The nanobody covers a mixed surface on a YbaK/EbsC family protein from a Chloroflexaceae bacterium, where short strands and loops run between helices and nonpolar patches alternate with basic side chains. Every structure and binding outcome here is a prediction, and none has been measured.

Target: MTTVYDVILDTLHERGIQFVIHEHNEVRTVAEAQENLPFPVDHLLKTIVFKIKPDRWVLVALRGADLVDYALLAEVLNVRRNQLHTADRDEVAEWFGVEVGSVSPIPTIEDVLVIIDANATDLDVVYCGVGRSDRTLELRLVDLIHITGAQICAIVRDAHDDAER

Starting nanobody: QVQLQESGGGSVQAGGSLRLSCVASGSTSDIIEMDWYRQAPGKQRELVAGIIDDGDTDYGDFVKGRFTISRDNAKNTVYLQMDSLKPEDTAVYYCAAVAVEGFFSETKYWGHGTQVTVSS

The two are predicted to dock like this:
């Protein structure tokens, strides 16, 4: 059976993309990442799966320390906020064939919109999911944008404004 | 990981009120959003109300004006005040939370649900 990981690697090879696959133990926390990963943690992109009712999927990639501003995301997507929902574990497994922590910004199903947060464009090389919790994909951000057709949008919360809380 | 426990469900006559509570436990500092959903028999689960950690709220079209979501951050508790209840509000009401999960992702957690029954 061809896995999501195999499909992603095949796509990268077919497109002639230079990349590195990092093998590591499963990582569940920042502390585990700092202890177990051989690459700069502030270059990690997390990928979050969103559903727009009734049946559209959006992948949002952003730096690991940032949080999605759901109102900004809904505005960018031109939908109401109540139409936009973070996928749960079962939805990720059913539709994307992976565990939540291993989602790649490279989609393996059709008709998926990919958004990369504007703050990530400061990074030359990024580290992201590749469909296995014990593997991390390293590639150039420009190659990731080209292969996914990603839209670049400002969709993160301002974490520095604690006084506004 | 986050655990959610709903309470406050029950039976009430049309026009009545109920207040649902949902207490979060576990890694509660990682929670960035708490929501109420409902599911009536034979229907899909639908958003009732949501509140994000900056206090902004959103409501399903069918409930605006009758229901109010609020949050007590000190108690890690979200409330749904339900006024002017109608028989069509009969459903299982589920609490949900979106939490940062480790370093790499955000995920949604669900409570077990609490039954609300509105008699005509």

Numbering is sequential along each chain, rather than by an antibody scheme. At the start, the binder's CDR3 loop lies across target Val30, Leu44, Lys46, Thr86 and Arg89, while CDR1 meets target Tyr70 and CDR2 reaches target Asn82 and Arg157. Substitutions are always in the binder.

## Round 1: Phe103Ile

Phe103, in CDR3, rests against target Val30, Val41 and Leu44. With isoleucine in its place, predicted affinity is much higher, and this design becomes the running best. Ile103 only grazes target Val30 and Lys46, while binder Glu33 gains a salt bridge to target Arg81. Since direct packing decreases, the benefit probably comes from removing a bulky ring that hinders the loop's fit.

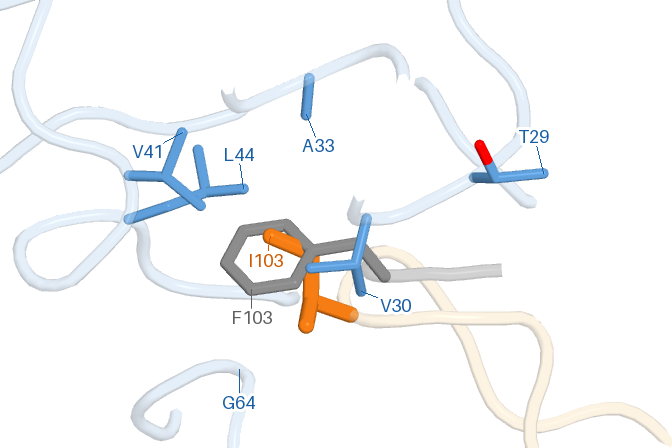
Phe103Ile near target Val30, Val41 and Leu44, with the old side chain gray, the new one orange and target residues blue. Throughout, dashed lines are the polar contacts of just the one model drawn; only those that persist from model to model count as bonds in the text.

## Round 2: Val98Lys/Phe104Tyr

In CDR3, Val98 touches target Thr86, and Phe104 touches target Ala33 and Leu44. The pair gives much lower predicted affinity and is dropped. Tyr104 hydrogen-bonds to target Thr136 and the Thr47 backbone. Lys98 bonds to target Tyr70 but sits near the like-charged Arg157, and binder Glu33 loses its salt bridge. Repulsion or an awkwardly buried hydroxyl could be responsible.

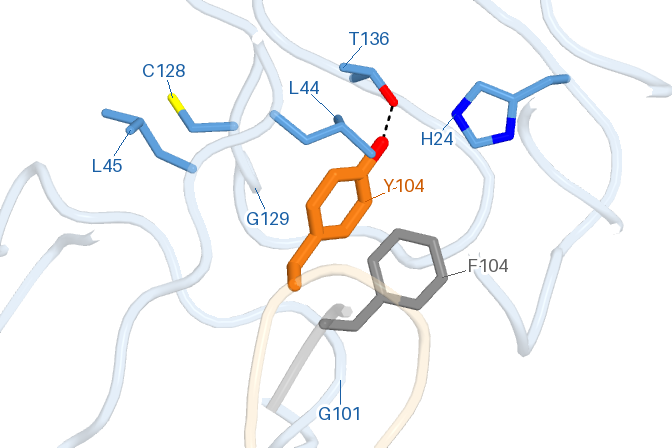
Phe104Tyr among target Leu44, Cys128, Gly129 and Thr136.

## Round 3: Thr107Tyr/Lys108Arg

Further along CDR3, Thr107 contacts target Val100, and Lys108 lies on target Thr86 and Asp88. Predicted affinity is higher, so both substitutions enter the running best. Tyr107 spreads over target Arg89, Val92, Val100 and Val103 and hydrogen-bonds to the Gly101 backbone. Arg108 keeps the lysine's contacts and adds a backbone bond with target Ala87. A ring that covers nonpolar surface and ends in a polar group plausibly helps, though this round cannot separate the substitutions.

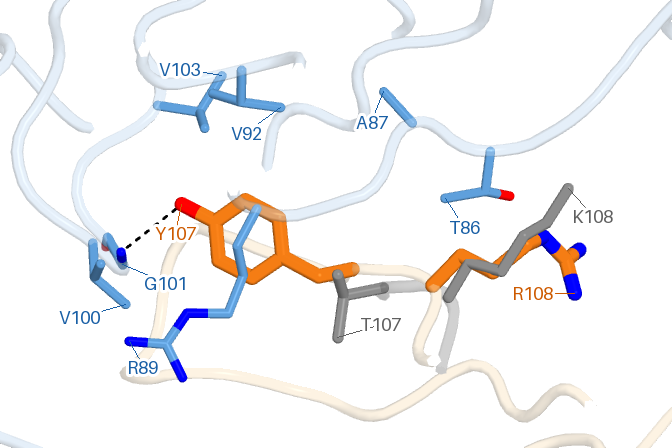
Thr107Tyr/Lys108Arg beside target Thr86, Ala87, Arg89, Val92 and Val100.

## Round 4: Phe104Leu/Tyr107Phe

Phe104 now occupies a pocket of target Leu44, Tyr127, Cys128, Gly129 and Thr136, its backbone bonded to Thr47. Tyr107 is tethered to target Gly101. Changing both leaves predicted affinity far lower, and neither is kept. Leu104 retains the backbone bond but packs only on target Leu44 and Lys46. Phe107 preserves the ring's packing but lacks the hydroxyl for the bond to Gly101, a possible source of the loss.

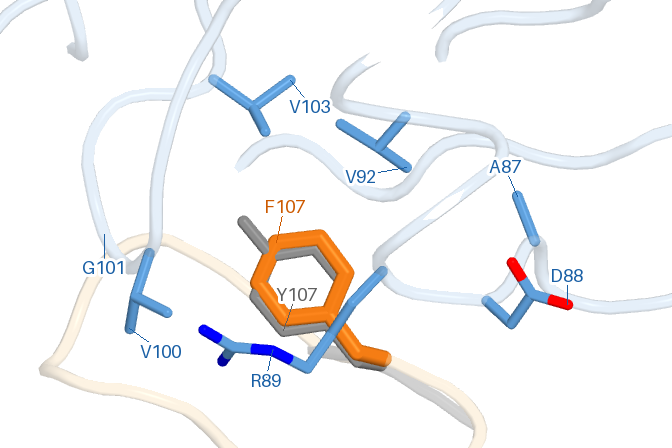
Tyr107Phe against target Arg89, Val92, Val100 and Gly101.

## Round 5: Glu33Lys/Thr57Ile

Glu33, in CDR1, packs on and hydrogen-bonds to target Tyr70, while Thr57, in CDR2, has no lasting target contact. The result is higher predicted affinity and a new running best. Lys33 still leans on Tyr70 but loses the bond and approaches the positive target Arg81, and Ile57 makes no stable contact. These local changes do not explain the gain. It may be indirect, since binder Ile52 now packs on target Tyr70 and framework Asp61 bonds to target Asn82.

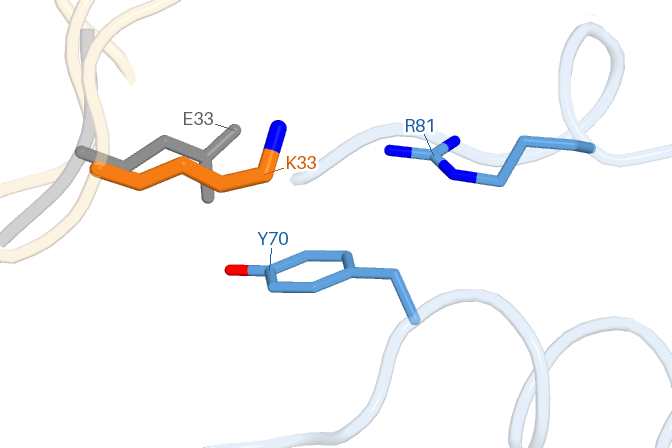
Glu33Lys next to target Tyr70 and Arg81.

## Round 6: Glu106Asp

Glu106, in CDR3, packs along target Lys46 and Ile48 and forms a salt bridge with Lys46. Shortening it to aspartate lowers predicted affinity, so glutamate stays. Asp106 keeps the same partners and the salt bridge, leaving no obvious explanation. Glutamate's extra methylene may allow better packing and charge pairing at once.

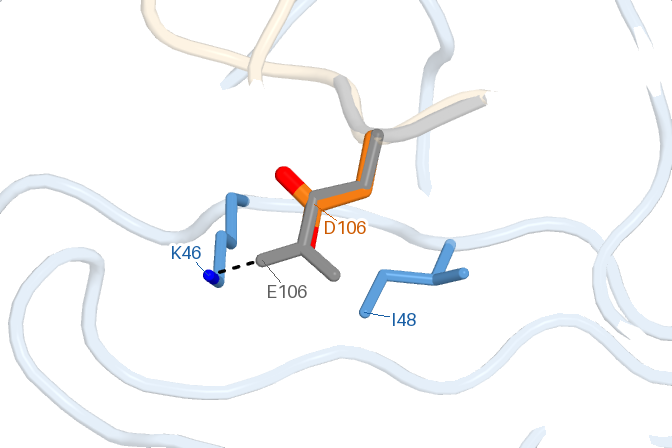
Glu106Asp beside target Lys46 and Ile48.

## Round 7: Phe104Leu/Arg108Lys

Phe104 fills the pocket by target Leu44 and Cys128, and Arg108 rests on target Thr86 and Asp88. Predicted affinity is about the same, and the running best stands. Leu104 holds on to Leu44, Cys128 and the backbone bond with target Thr47, while Lys108 reproduces the arginine's contacts. Leucine thus seems tolerable here, which points toward Tyr107Phe as the main cost in round 4, although the background has changed.

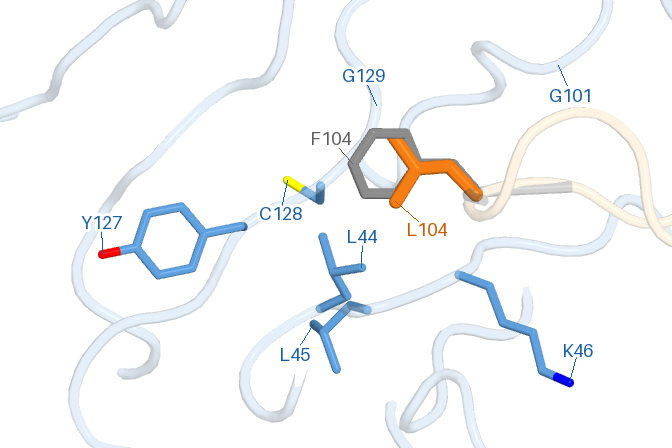
Phe104Leu near target Leu44, Tyr127, Cys128 and Gly129.

## Round 8: Val98Ile/Phe104Pro

Val98 sits on target Thr86, and the Phe104 ring reaches target Tyr127 and Thr136. This variant is discarded, with far lower predicted affinity. The binder shifts its pose, and Ile98 only brushes Thr86. Pro104 keeps a backbone bond with target Thr47 but packs only on Lys46. Proline probably leaves the pocket underfilled and constrains the loop, though Ile98 may contribute.

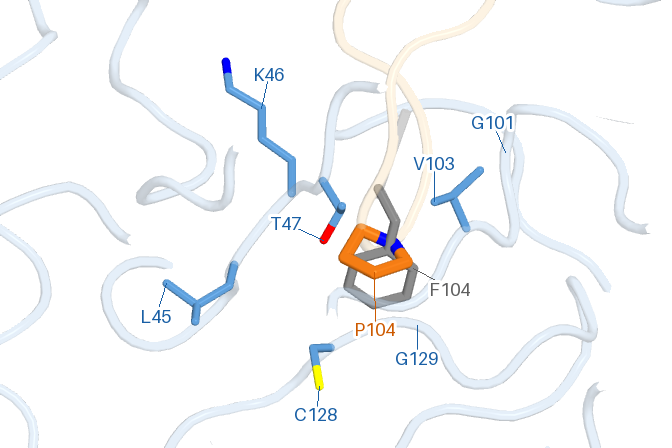
Phe104Pro near target Lys46, Thr47, Cys128 and Gly129.

## Round 9: Gly102Asn

Gly102, in CDR3, makes only glancing contact with target Val27 and Arg28. Predicted affinity is lower with asparagine, and glycine is retained. Asn102 packs on target Arg28 and Gly101 and bonds to the Gly101 backbone, so added contacts do not account for the result. The loop may need a backbone shape that glycine adopts more easily.

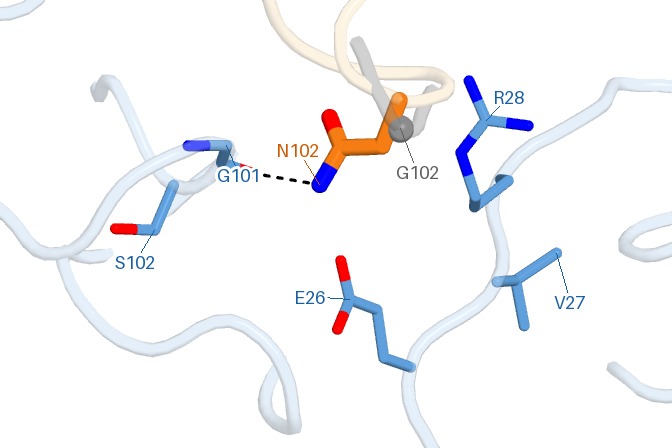
Gly102Asn beside target Val27, Arg28 and Gly101.

## Round 10: Ser105Thr

Ser105, in CDR3, hydrogen-bonds to the backbone of target Gly101, Ser102 and Val103. Threonine leaves predicted affinity essentially unchanged and is not adopted. Thr105 still packs on target Gly101 and Val103 but bonds to the Thr47 backbone instead. Either small hydroxyl side chain can apparently find a backbone partner here.

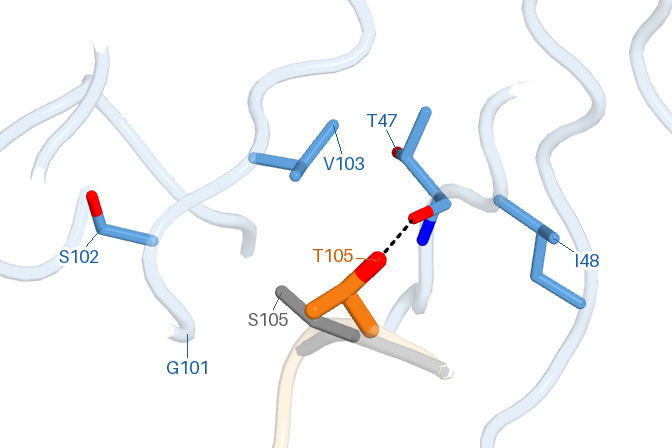
Ser105Thr among target Thr47, Gly101, Ser102 and Val103.

## Round 11: Asp53Gln/Ile103Val

Asp53, in CDR2, skims target Leu67, while Ile103 now lies against target Thr29, Val30, Ala33 and Leu44. There is no clear change in predicted affinity, and the running best remains. Gln53 packs on Leu67, and Val103 keeps only Ala33. The gain and loss may cancel, or neither contact may matter much.

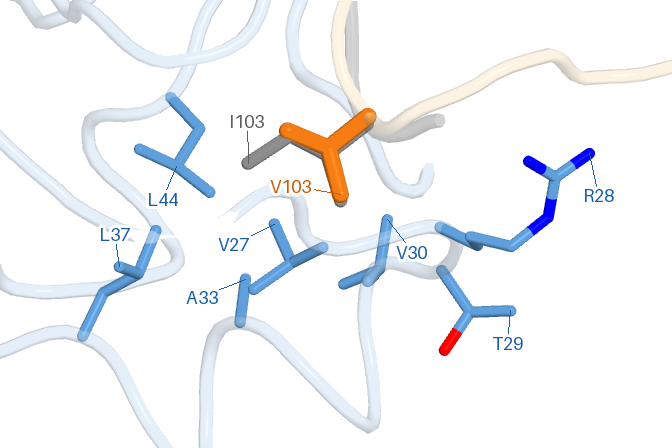
Ile103Val facing target Thr29, Val30, Ala33 and Leu44.

## Round 12: Ile103Leu/Tyr107Pro

Ile103 meets the target helix bearing Val30 and Ala33, and Tyr107 spans target Arg89, Val92 and Val100 while bonding to Gly101. Predicted affinity comes out lower, so the pair is set aside. Leu103 keeps all of isoleucine's partners and adds target Val27, whereas Pro107 loses Val92 and the Gly101 bond. Losing tyrosine is the likelier cause, though it is not isolated.

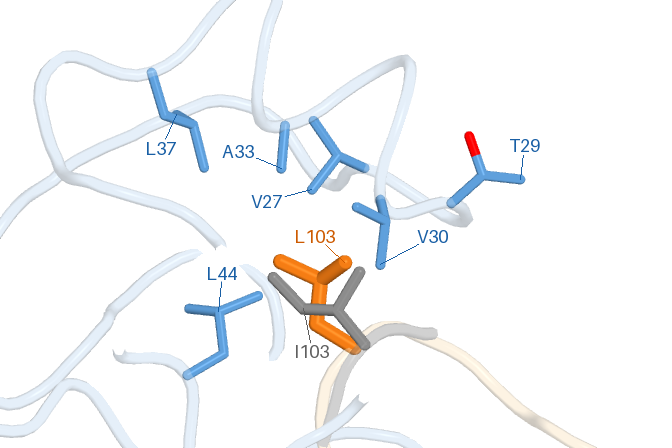
Ile103Leu against target Val27, Val30, Ala33 and Leu44.

## Round 13: Phe104Val/Glu106Ile

Phe104 sits in its pocket, and Glu106 pairs with target Lys46. With both replaced, predicted affinity is much lower, and the variant goes no further. The model cannot place the binder reliably, so no new contacts can be described. Shrinking the pocket residue while removing the charge may leave CDR3 poorly anchored.

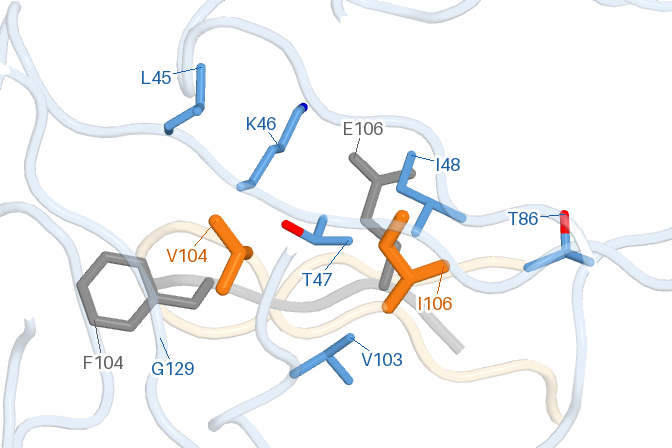
Phe104Val/Glu106Ile, laid onto the earlier design's pose, near target Lys46, Thr47 and Ile48.

## Round 14: Asp58Gly/Phe104Tyr

Asp58, in CDR2, forms a salt bridge with target Arg81, and Phe104 packs from target Leu44 to Thr136. A large fall in predicted affinity follows, and neither substitution is carried forward. Gly58 has no lasting contact, and binder Ile52 and Asp61 lose their hold on target Tyr70 and Asn82. Tyr104 again bonds to Thr136. Both Tyr104 designs fare poorly, but each carries another substitution, and the lost salt bridge is an equally plausible cause here.

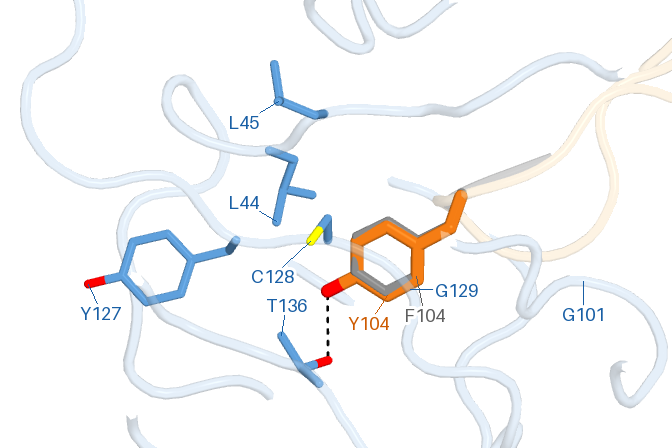
Phe104Tyr among target Leu44, Tyr127, Cys128 and Thr136.

## Round 15: Ile103Ala

Ile103 covers target Thr29, Val30, Ala33 and Leu44. Trimming it to alanine makes little difference to predicted affinity, and isoleucine stays. Ala103 makes only faint contacts, while binder Asp30 and Val100 move onto target Val30. This supports the inference that round 1 owed more to removing phenylalanine than to isoleucine's own packing.

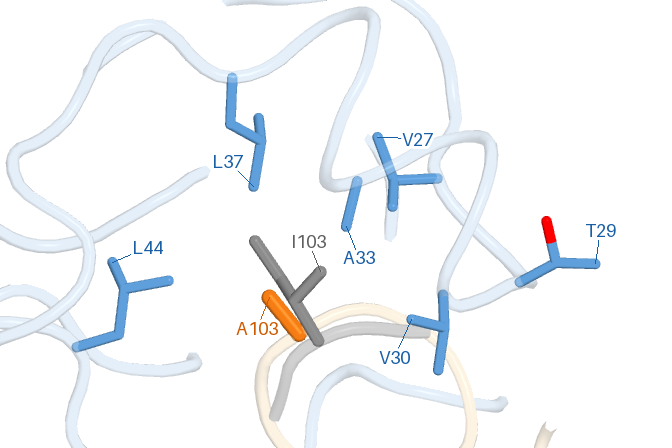
Ile103Ala facing target Thr29, Val30, Ala33 and Leu44.

## Round 16: Arg108Lys

Arg108 lies on target Thr86 and Asp88, its backbone bonded to Ala87. Predicted affinity holds level with lysine, and the running best is unchanged. Lys108 makes the same contacts, so either long basic side chain appears to serve. This suggests that Tyr107 supplied most of the gain in round 3.

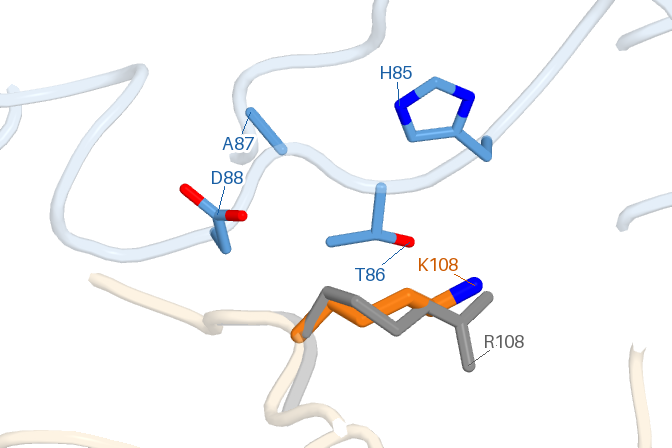
Arg108Lys beside target Thr86, Ala87 and Asp88.

## Round 17: Glu106Ser/Arg108Lys

Glu106 contacts target Lys46 and Ile48, and Arg108 contacts target Thr86 and Asp88. The combination has lower predicted affinity and is not kept. Ser106 touches Ile48 but gives up Lys46 entirely, while Lys108 behaves as before. Since Arg108Lys alone is neutral, the cost probably lies in losing glutamate's reach and charge.

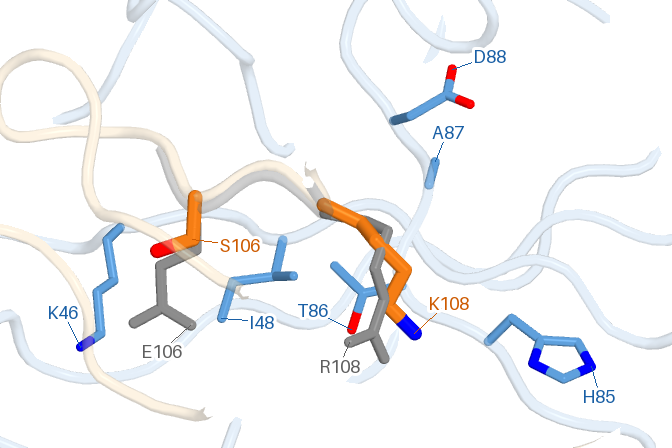
Glu106Ser/Arg108Lys near target Lys46, Ile48, Thr86 and Asp88.

## Round 18: Glu106Pro/Arg108Lys

The starting contacts are again Glu106 with target Lys46 and Ile48, and Arg108 with target Thr86 and Asp88. Predicted affinity is lower, leaving the running best in place. Pro106 packs on both of glutamate's partners but cannot form the salt bridge, and binder Asp54 loses its own with target Arg157. With Lys108 matching arginine's contacts, the inference is that packing alone is insufficient at position 106.

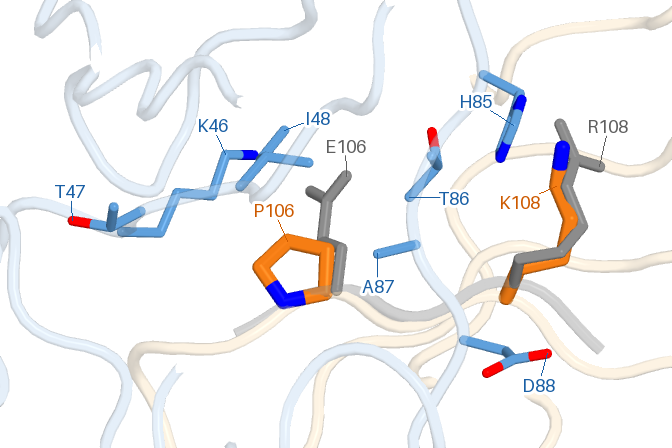
Glu106Pro/Arg108Lys near target Lys46, Ile48, Thr86 and Asp88.

## The final design

The overall best is the round 5 design, carrying Glu33Lys/Thr57Ile/Phe103Ile/Thr107Tyr/Lys108Arg. Its interface is modelled with confidence, and its predicted affinity is much higher than that of the starting nanobody.

Final nanobody: QVQLQESGGGSVQAGGSLRLSCVASGSTSDIIKMDWYRQAPGKQRELVAGIIDDGDIDYGDFVKGRFTISRDNAKNTVYLQMDSLKPEDTAVYYCAAVAVEGIFSEYRYWGHGTQVTVSS

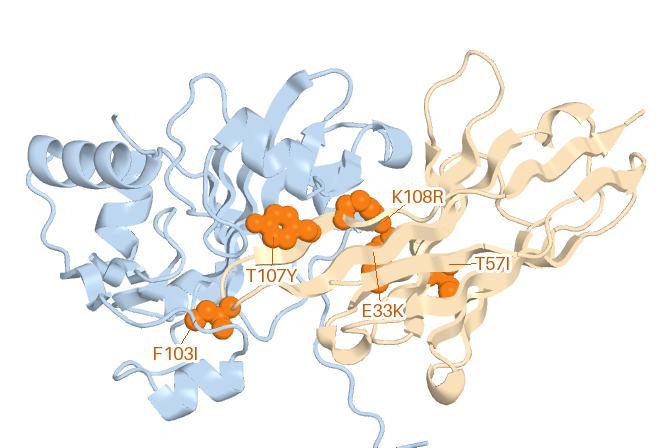
The final complex, with the target pale blue, the binder pale orange and side chains that differ from the start as orange spheres.

## What the target wants

The predictions favor an interface centered on CDR3, whose backbone bonds with target Thr47 and Ala87. Binder position 104 suits a sizable nonpolar side chain in the pocket by target Leu44 and Cys128: phenylalanine, with leucine tolerated. Position 106 favors glutamate, long enough to lie along target Ile48 and pair with Lys46. Position 107 favors tyrosine, with its ring on target Arg89, Val92 and Val100 and its hydroxyl at the Gly101 backbone.

Around these anchors, the predictions prefer glycine at binder position 102 and accept a small or medium aliphatic residue at 103, serine or threonine at 105, and arginine or lysine at 108. In CDR2, the modelled complex pairs binder Asp54 and Asp56 with target Arg157, and Asp58 with target Arg81, so acidic residues appear to suit that edge. Binder Lys33 and Ile57 are favored together, with their separate roles unresolved.

The predictions argue against phenylalanine at binder position 103, asparagine at 102, and shortening or neutralizing Glu106. Tyrosine, proline or valine at 104, and replacing Val98, Asp58 or Tyr107, are also suspect, though these were tried only in pairs. Extra contacts alone are no guarantee of higher predicted affinity on this surface.